Scientist: The target is a putative pterin-4-alpha-carbinolamine dehydratase from a Chitinivibrionales bacterium.

Target sequence: MSLAEKKCKPCEAGTPPLDEQQENELIEQLKGWHLNRQGKHKISKTFEFPGFLDAVRFVVELGHVAEAEGHHPDIHVYYNKVVVDLWTHKIGGLSENDFVMAAKADQINLAAARP

Starting minibinder: QVVRIEEEGDNGFTVTPNPPYDGDESTITIDPDPENDPELAEAFKEFFEELSGDADVSEFLDALLKVVEKHEAANQ

Predicted starting complex, target first:
Amino acid sequence: MSLAEKKCKPCEAGTPPLDEQQENELIEQLKGWHLNRQGKHKISKTFEFPGFLDAVRFVVELGHVAEAEGHHPDIHVYYNKVVVDLWTHKIGGLSENDFVMAAKADQINLAAARP
Amino acid sequence: QVVRIEEEGDNGFTVTPNPPYDGDESTITIDPDPENDPELAEAFKEFFEELSGDADVSEFLDALLKVVEKHEAANQ
Repeated sequence: MSLAEKKCKPCEAGTPPLDEQQENELIEQLKGWHLNRQGKHKISKTFEFPGFLDAVRFVVELGHVAEAEGHHPDIHVYYNKVVVDLWTHKIGGLSENDFVMAAKADQINLAAARP
Repeated sequence: QVVRIEEEGDNGFTVTPNPPYDGDESTITIDPDPENDPELAEAFKEFFEELSGDADVSEFLDALLKVVEKHEAANQ
């Protein structure tokens, strides 16, 4: 089962964040995501669109997926660019949910690129 | 409100689910480039002022898309 096909699971406070080996294994399953370990660990990717409306459409679809999964990214829209940041606040780092949501964001973007 | 709205910078907005889900750091920040599109910035301000206090995140997202689509059509 690919990351994009998985479901996000509730994450309890006190659950330890993924260790660096787990992070490395999961990030290898993604393309174009940057893993930042300066402070709280997070993953980020910038998506670029032809215009602002296309960027907003991507955000709206990603938002609906986040609502359905119960796990929300931080989303920053700069005209035609969308920065998606993922980390799990309750545990102060990364969980598998962050990588699941990253893979789902990539699927939304790939579907939008099809003719 | 089901969403919490805070101004971000001069012309951006940050929208957070209320109550926050899975932590309170999940936000949507939008910068519509108001130096180049002040009408869009004004449309967003009016949208956030008129947003129902009981709108959920899905209703917010759908309404946001309609505001942007209307603005884009008006500028074509």

Colleague: However plausible they look, the structures and binding effects here are all computed, not measured.

Scientist: The binder's strand residue Thr27 makes backbone hydrogen bonds with the target's Asp74 and Ile75. Should T27V go into affinity maturation?

Colleague: No, it is predicted to undermine binding, and the variant has no reliable pose. Valine could make the same backbone bonds, so the missing hydroxyl may matter, though the contacts don't show how.

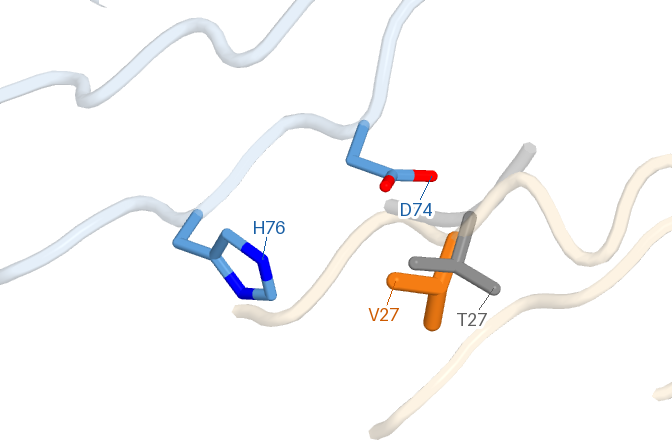
T27V near the target's Asp74 and His76, with the old side chain gray, the new one orange and target residues blue. In every panel, a dashed line is a polar contact in that particular model; some don't hold up in repeat predictions, and the text doesn't count them.

Scientist: On that strand, Ile28 touches the target's Ile75, and Ile30 its Phe52 and Val77. Do I28V and I30E together raise, lower or preserve binding?

Colleague: They lower predicted binding and leave the placement uncertain. A charge against this hydrophobic patch seems costly, but the smaller valine could also contribute.

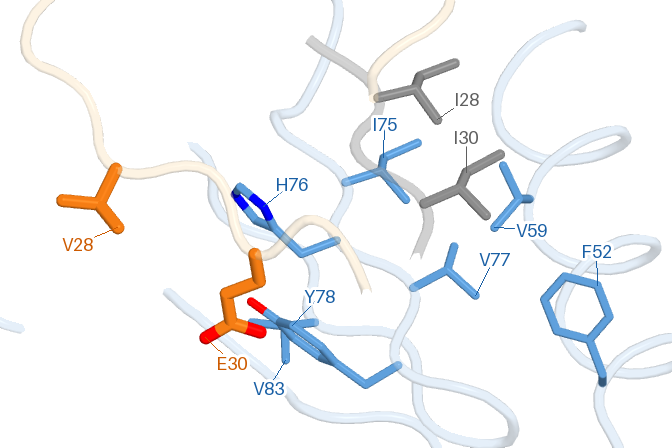
I28V and I30E laid onto the earlier pose, with the target's Phe52, Val59, Ile75 and Val77 among the residues drawn.

Scientist: Glu69, in the binder's second helix, only grazes the target's Arg57. How does affinity change with E69F?

Colleague: Predicted affinity falls, and no dependable pose emerges. Phenylalanine cannot accept an ordinary hydrogen bond, so it may be a poor neighbor for that arginine.

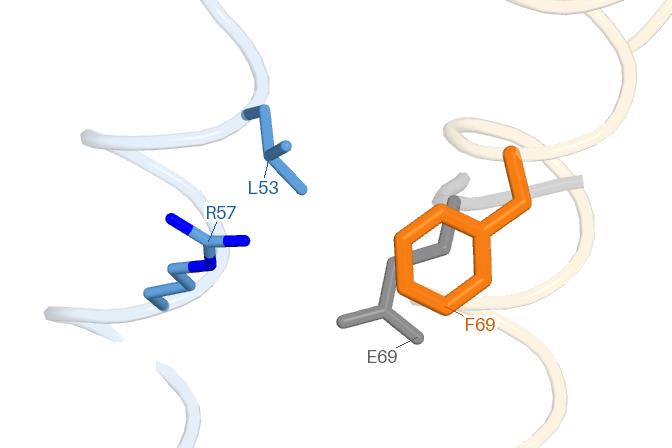
E69F beside the target's Leu53 and Arg57.

Scientist: The binder's loop residue Asp24 hydrogen-bonds to the target's His89, and Ile30 lies against its Phe52 and Val77. Are D24Q and I30Y worth taking forward?

Colleague: No, the pair is expected to weaken binding, and its pose is unsettled. Glutamine might disturb the loop's bond, or tyrosine might crowd the patch; their effects can't be separated.

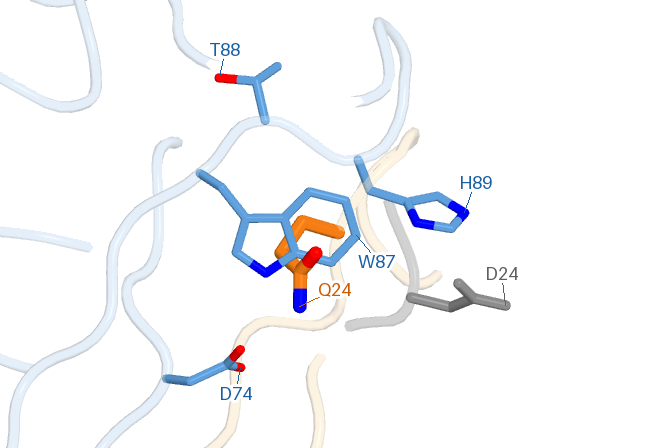
D24Q laid onto the earlier pose, near the target's Asp74, Trp87, Thr88 and His89.

Scientist: Glu25, in the same loop, brushes the target's Asp74 and His89. Does E25Q raise, lower or preserve binding?

Colleague: It lowers predicted binding, again without a trustworthy pose. The negative charge may be useful, but such faint contacts don't explain the result.

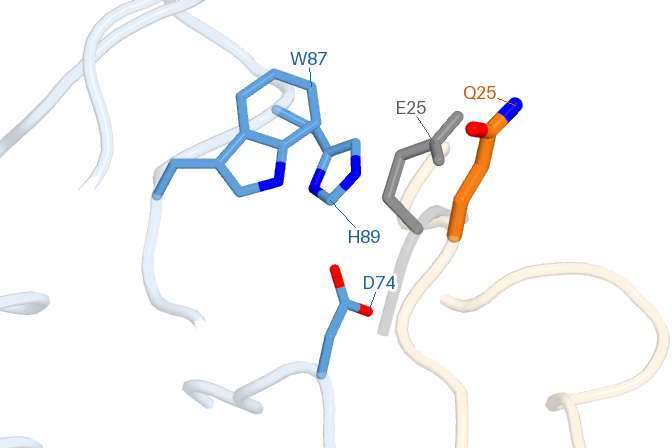
E25Q near the target's Asp74, Trp87 and His89.

Scientist: The binder's Asp22, also in that loop, has marginal contact with the target's Cys11 and Lys90. Describe the effect of D22W.

Colleague: Predicted affinity holds about steady. Tryptophan only skims Lys90, so its ring probably finds little to bury against. The starting design remains the reference for comparison.

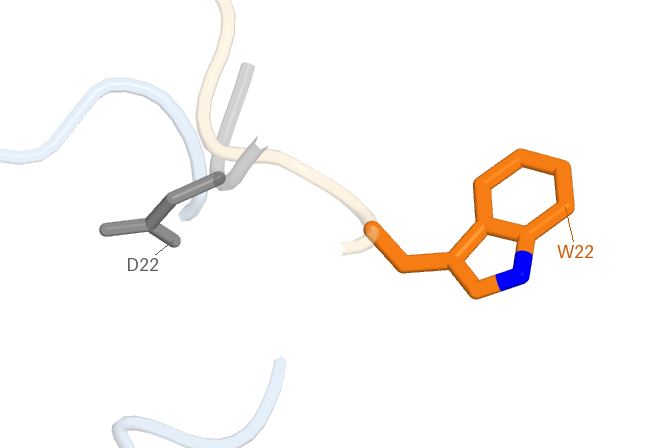
D22W with the old binder laid onto the new pose and no target residue near enough to draw.

Scientist: The binder's Asp31 pairs its strand backbone with the target's Val77, while Asn36, in the following loop, has no lasting contact. Should D31Y and N36I go forward?

Colleague: Yes, they are predicted to boost binding, and this variant becomes the reference. Tyr31 keeps the Val77 bond, adds a backbone bond to the target's Tyr79 and rests on its Tyr78. Ile36 packs against Tyr79. Elsewhere, the binder's Tyr21 engages the target's Glu67, and Ile28 reaches its Val59. Longer strand pairing and coverage of the target's tyrosines probably help, though neither substitution can be credited alone.

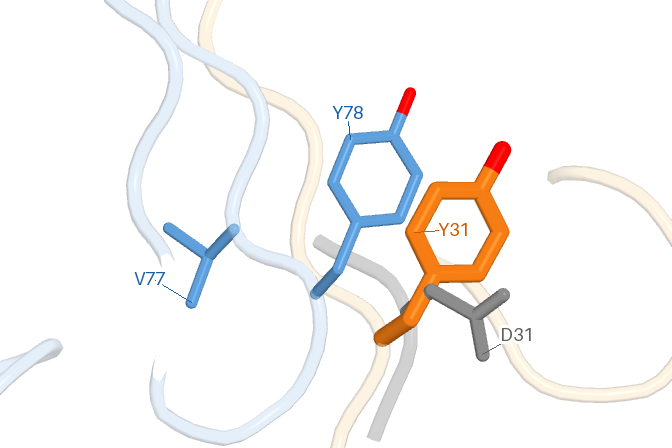
D31Y beside the target's Val77 and Tyr78.

Scientist: In the binder's second helix, Leu61 lies against the target's Val60, Gly63 and His64, and Asp62 hydrogen-bonds to that histidine. Do L61F and D62L raise, lower or preserve binding?

Colleague: They lower it in the prediction. Phe61 retains only Val60, and Leu62 has no stable partner. The ring may fit the target's helix poorly, and leucine cannot replace the hydrogen bond; either could be responsible.

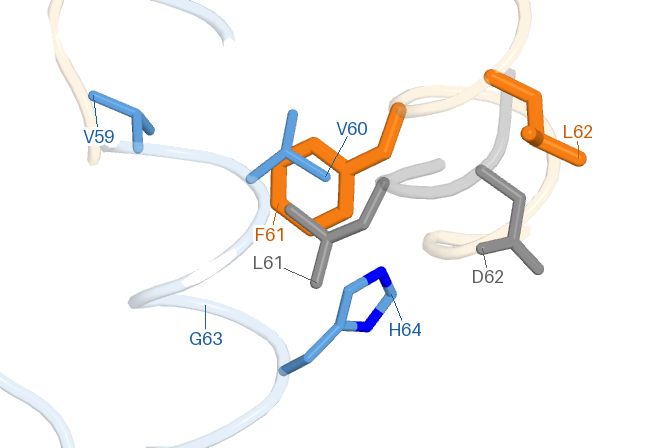
L61F and D62L facing the target's Val59, Val60, Gly63 and His64.

Scientist: With the reference's Leu61 still covering the target's Val60, Gly63 and His64, how does affinity respond to L61N?

Colleague: Predicted affinity falls sharply. Asn61 just grazes His64, and the binder's Tyr21, Ser26 and Thr29 lose contacts too. A short polar side chain probably leaves this helical surface uncovered and loosens the wider fit.

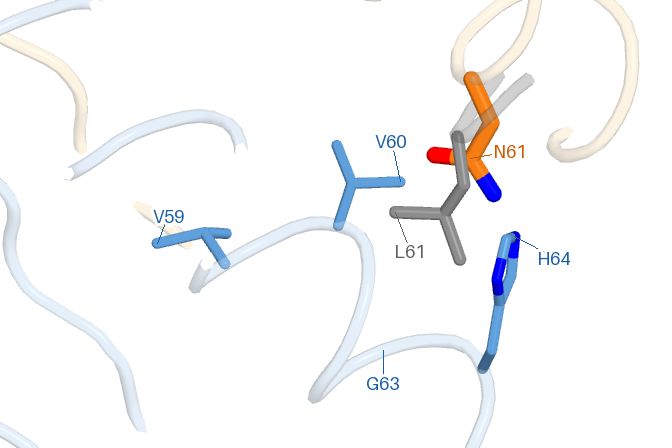
L61N facing the target's Val59, Val60, Gly63 and His64.

Scientist: The binder's Ile36 sits against the target's Tyr79. Does I36L belong in the maturation round?

Colleague: No, it is expected to weaken binding. Leucine still touches Tyr79, but the binder's Thr29 loses the target's His76. Isoleucine's branching near the backbone may position the loop better, so hydrophobicity alone seems insufficient.

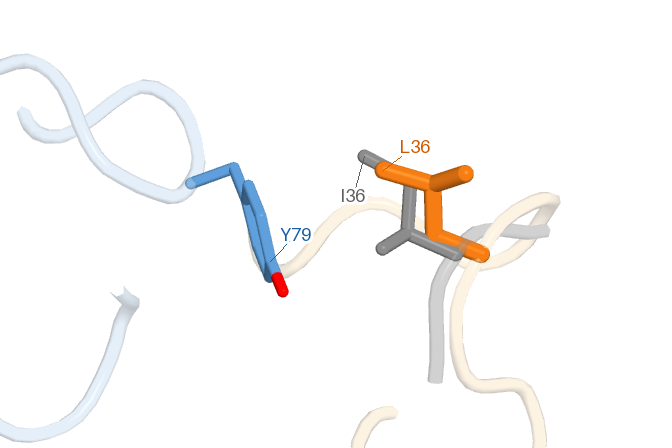
I36L beside the target's Tyr79.

Scientist: The binder's Tyr31 makes backbone bonds to the target's Val77 and Tyr79 and leans on its Tyr78. Does Y31R raise, lower or preserve binding?

Colleague: It lowers predicted binding, although arginine keeps all those contacts. Farther away, the binder's Phe44 loses the target's Val56. A flat ring may suit Tyr78 better than a flexible, charged chain.

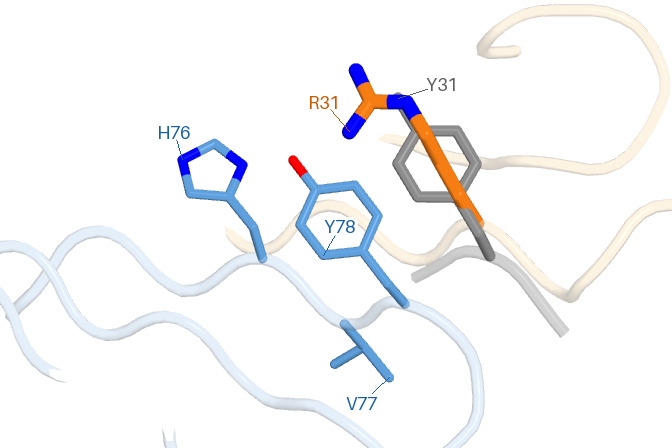
Y31R beside the target's His76, Val77 and Tyr78.

Scientist: Glu7, on the binder's first strand, makes no consistent contact with the target. What happens to affinity with E7R?

Colleague: Predicted affinity falls. Arg7 finds no partner either. The binder's Glu69 gains a salt bridge to the target's Arg57, while Thr29 and Phe44 lose packing on its His76 and Val56, respectively. The effect looks indirect, and the contacts leave its cause unclear.

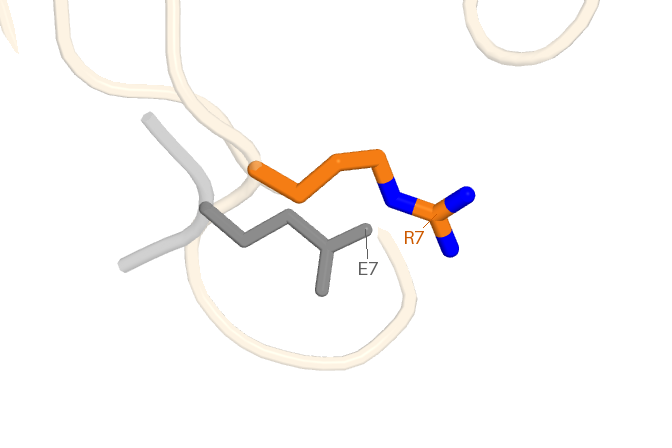
E7R, with no target residue close enough to draw.

Scientist: Phe44, in the binder's first helix, nestles against the target's Phe52, Leu53 and Val56. Should F44N be adopted?

Colleague: No, it is predicted to undermine binding severely, and the variant cannot be placed with confidence. Asparagine is probably too small and polar to fill this hydrophobic site, and the binder's own core may suffer too.

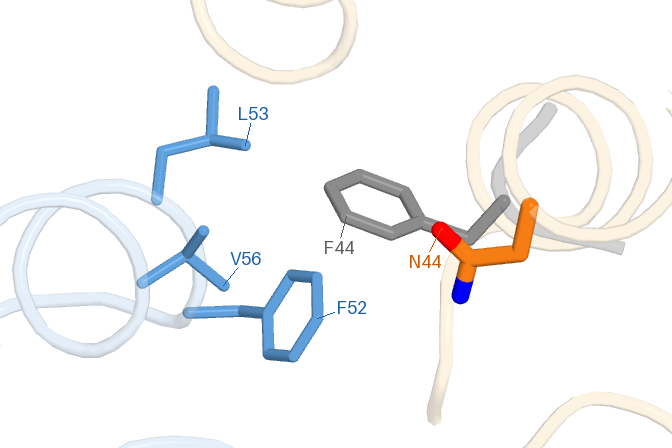
F44N near the target's Phe52, Leu53 and Val56.

Scientist: Back to the binder's Tyr31, with its backbone bonds to the target's Val77 and Tyr79 and its contact with Tyr78. Does Y31S raise, lower or preserve binding?

Colleague: It lowers modelled binding. Serine keeps the bonds and still touches Tyr78, as arginine does. Since both fall short, the ring probably contributes something beyond strand pairing, perhaps broader packing.

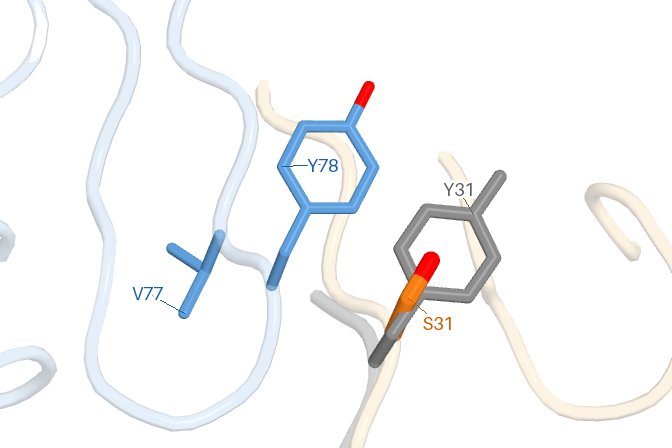
Y31S beside the target's Val77 and Tyr78.

Scientist: The binder's Asp62 hydrogen-bonds to the target's His64, and His71, farther along that helix, touches its Leu53. Describe the effect of D62L with H71F.

Colleague: Predicted affinity drops steeply. Phe71 still meets Leu53, but Leu62 has no lasting contact, and the binder's Leu61 slips off the target's Val60. Both variants carrying D62L lose the His64 bond and fare worse, which suggests it matters, although neither isolates that substitution.

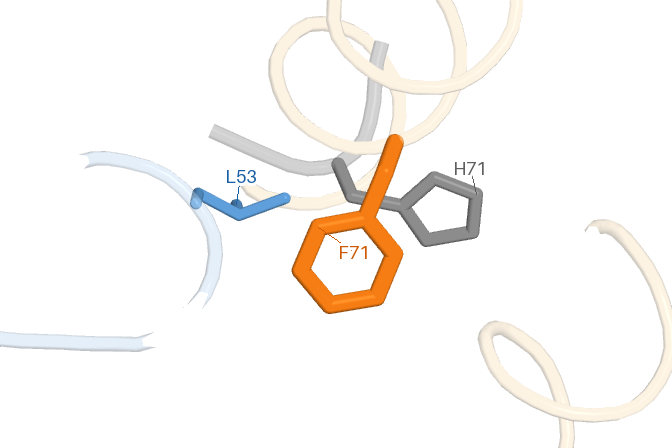
H71F beside the target's Leu53.

Scientist: In the reference, the binder's Glu69 only brushes the target's Arg57. Should E69N go into affinity maturation?

Colleague: Yes, it is predicted to strengthen binding, so it joins D31Y and N36I in the new reference. Asn69 hydrogen-bonds to Arg57, and the binder's Val68 now packs against that arginine too, though Tyr21 loses its packing on the target's Glu67. The short amide may meet Arg57 at a better distance than glutamate does, while offering the acceptor that phenylalanine lacks.

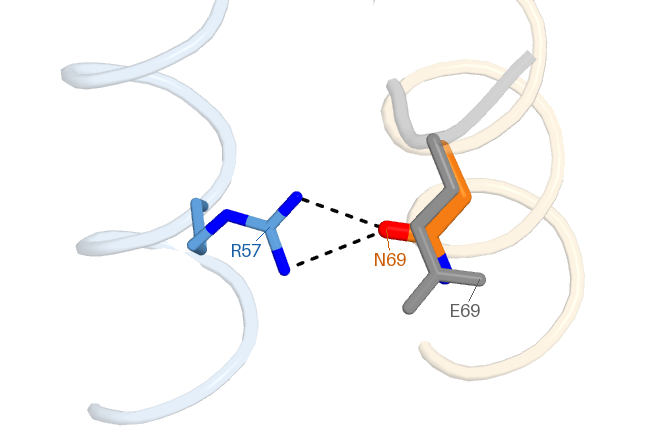
E69N beside the target's Arg57.

Scientist: The binder's Glu25 now makes a backbone hydrogen bond to the target's His89, and Pro32, just past the pairing strand, rests on its Phe52. Do E25Q and P32L raise, lower or preserve binding?

Colleague: They lower predicted binding greatly. Gln25 only skims the target's Asp74 and His89. Leu32 keeps Phe52, but the binder's Ile36 shifts from the target's Tyr79 to Phe52, Leu40 loses Phe52, and Phe44 loses Val56. Removing proline's rigidity may rearrange the loop, but E25Q is also unfavorable alone in the starting design, so both could contribute.

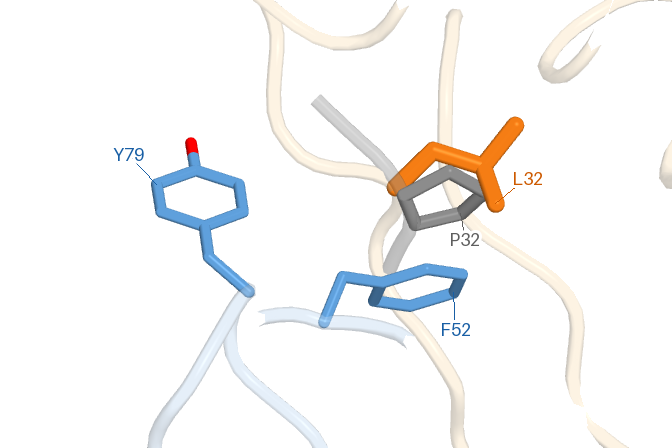
P32L near the target's Phe52 and Tyr79.

Scientist: Val57, in the binder's second helix, touches the target's Glu67. How does affinity change with V57Y?

Colleague: Predicted affinity stays about level, so the reference stands. Tyrosine keeps Glu67 and also reaches the target's Gly63 and His72. The site apparently has room for a ring, but the extra contact brings no clear gain.

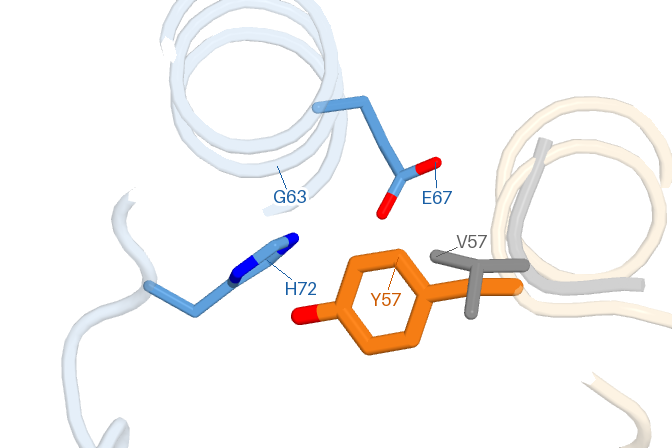
V57Y beside the target's Gly63, Glu67 and His72.

Scientist: Which design comes out best overall?

Colleague: The one carrying D31Y, N36I and E69N. It is predicted to bind far better than the starting design, with a confidently modelled interface.

Final sequence: QVVRIEEEGDNGFTVTPNPPYDGDESTITIYPDPEIDPELAEAFKEFFEELSGDADVSEFLDALLKVVNKHEAANQ

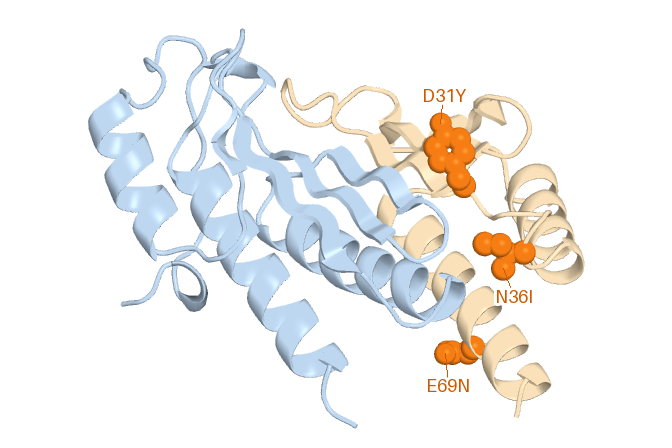
The whole final complex, with the target pale blue, the binder pale orange and side chains that differ from the start as orange spheres.

Scientist: What does this target want from a binder?

Colleague: The predictions favor a strand that pairs with the target's Ile75, Val77 and Tyr79. On the binder, that goes with threonine at 27, isoleucines at 28 and 30, and tyrosine at 31 against the target's Tyr78. The following loop does best with proline at 32 and isoleucine at 36, though the evidence for positions 28, 30 and 32 comes only from paired substitutions.

They also favor hydrophobic cover for the target's helix. The binder's Phe44 lies on Phe52, Leu53 and Val56, and its Leu61 on Val60, Gly63 and His64, with Leu40, Leu64, Leu65 and Val68 filling in. Polar target residues appear to prefer short hydrogen-bonding partners: the binder's Asn69 for Arg57, and probably Asp62 for His64.

The predictions argue most strongly against a small polar residue at binder position 44 or 61. They also disfavor phenylalanine at 69, glutamine at 25 and arginine at 7, despite its lack of target contact. Large rings at 22 and 57 are tolerated, but bring no clear predicted benefit.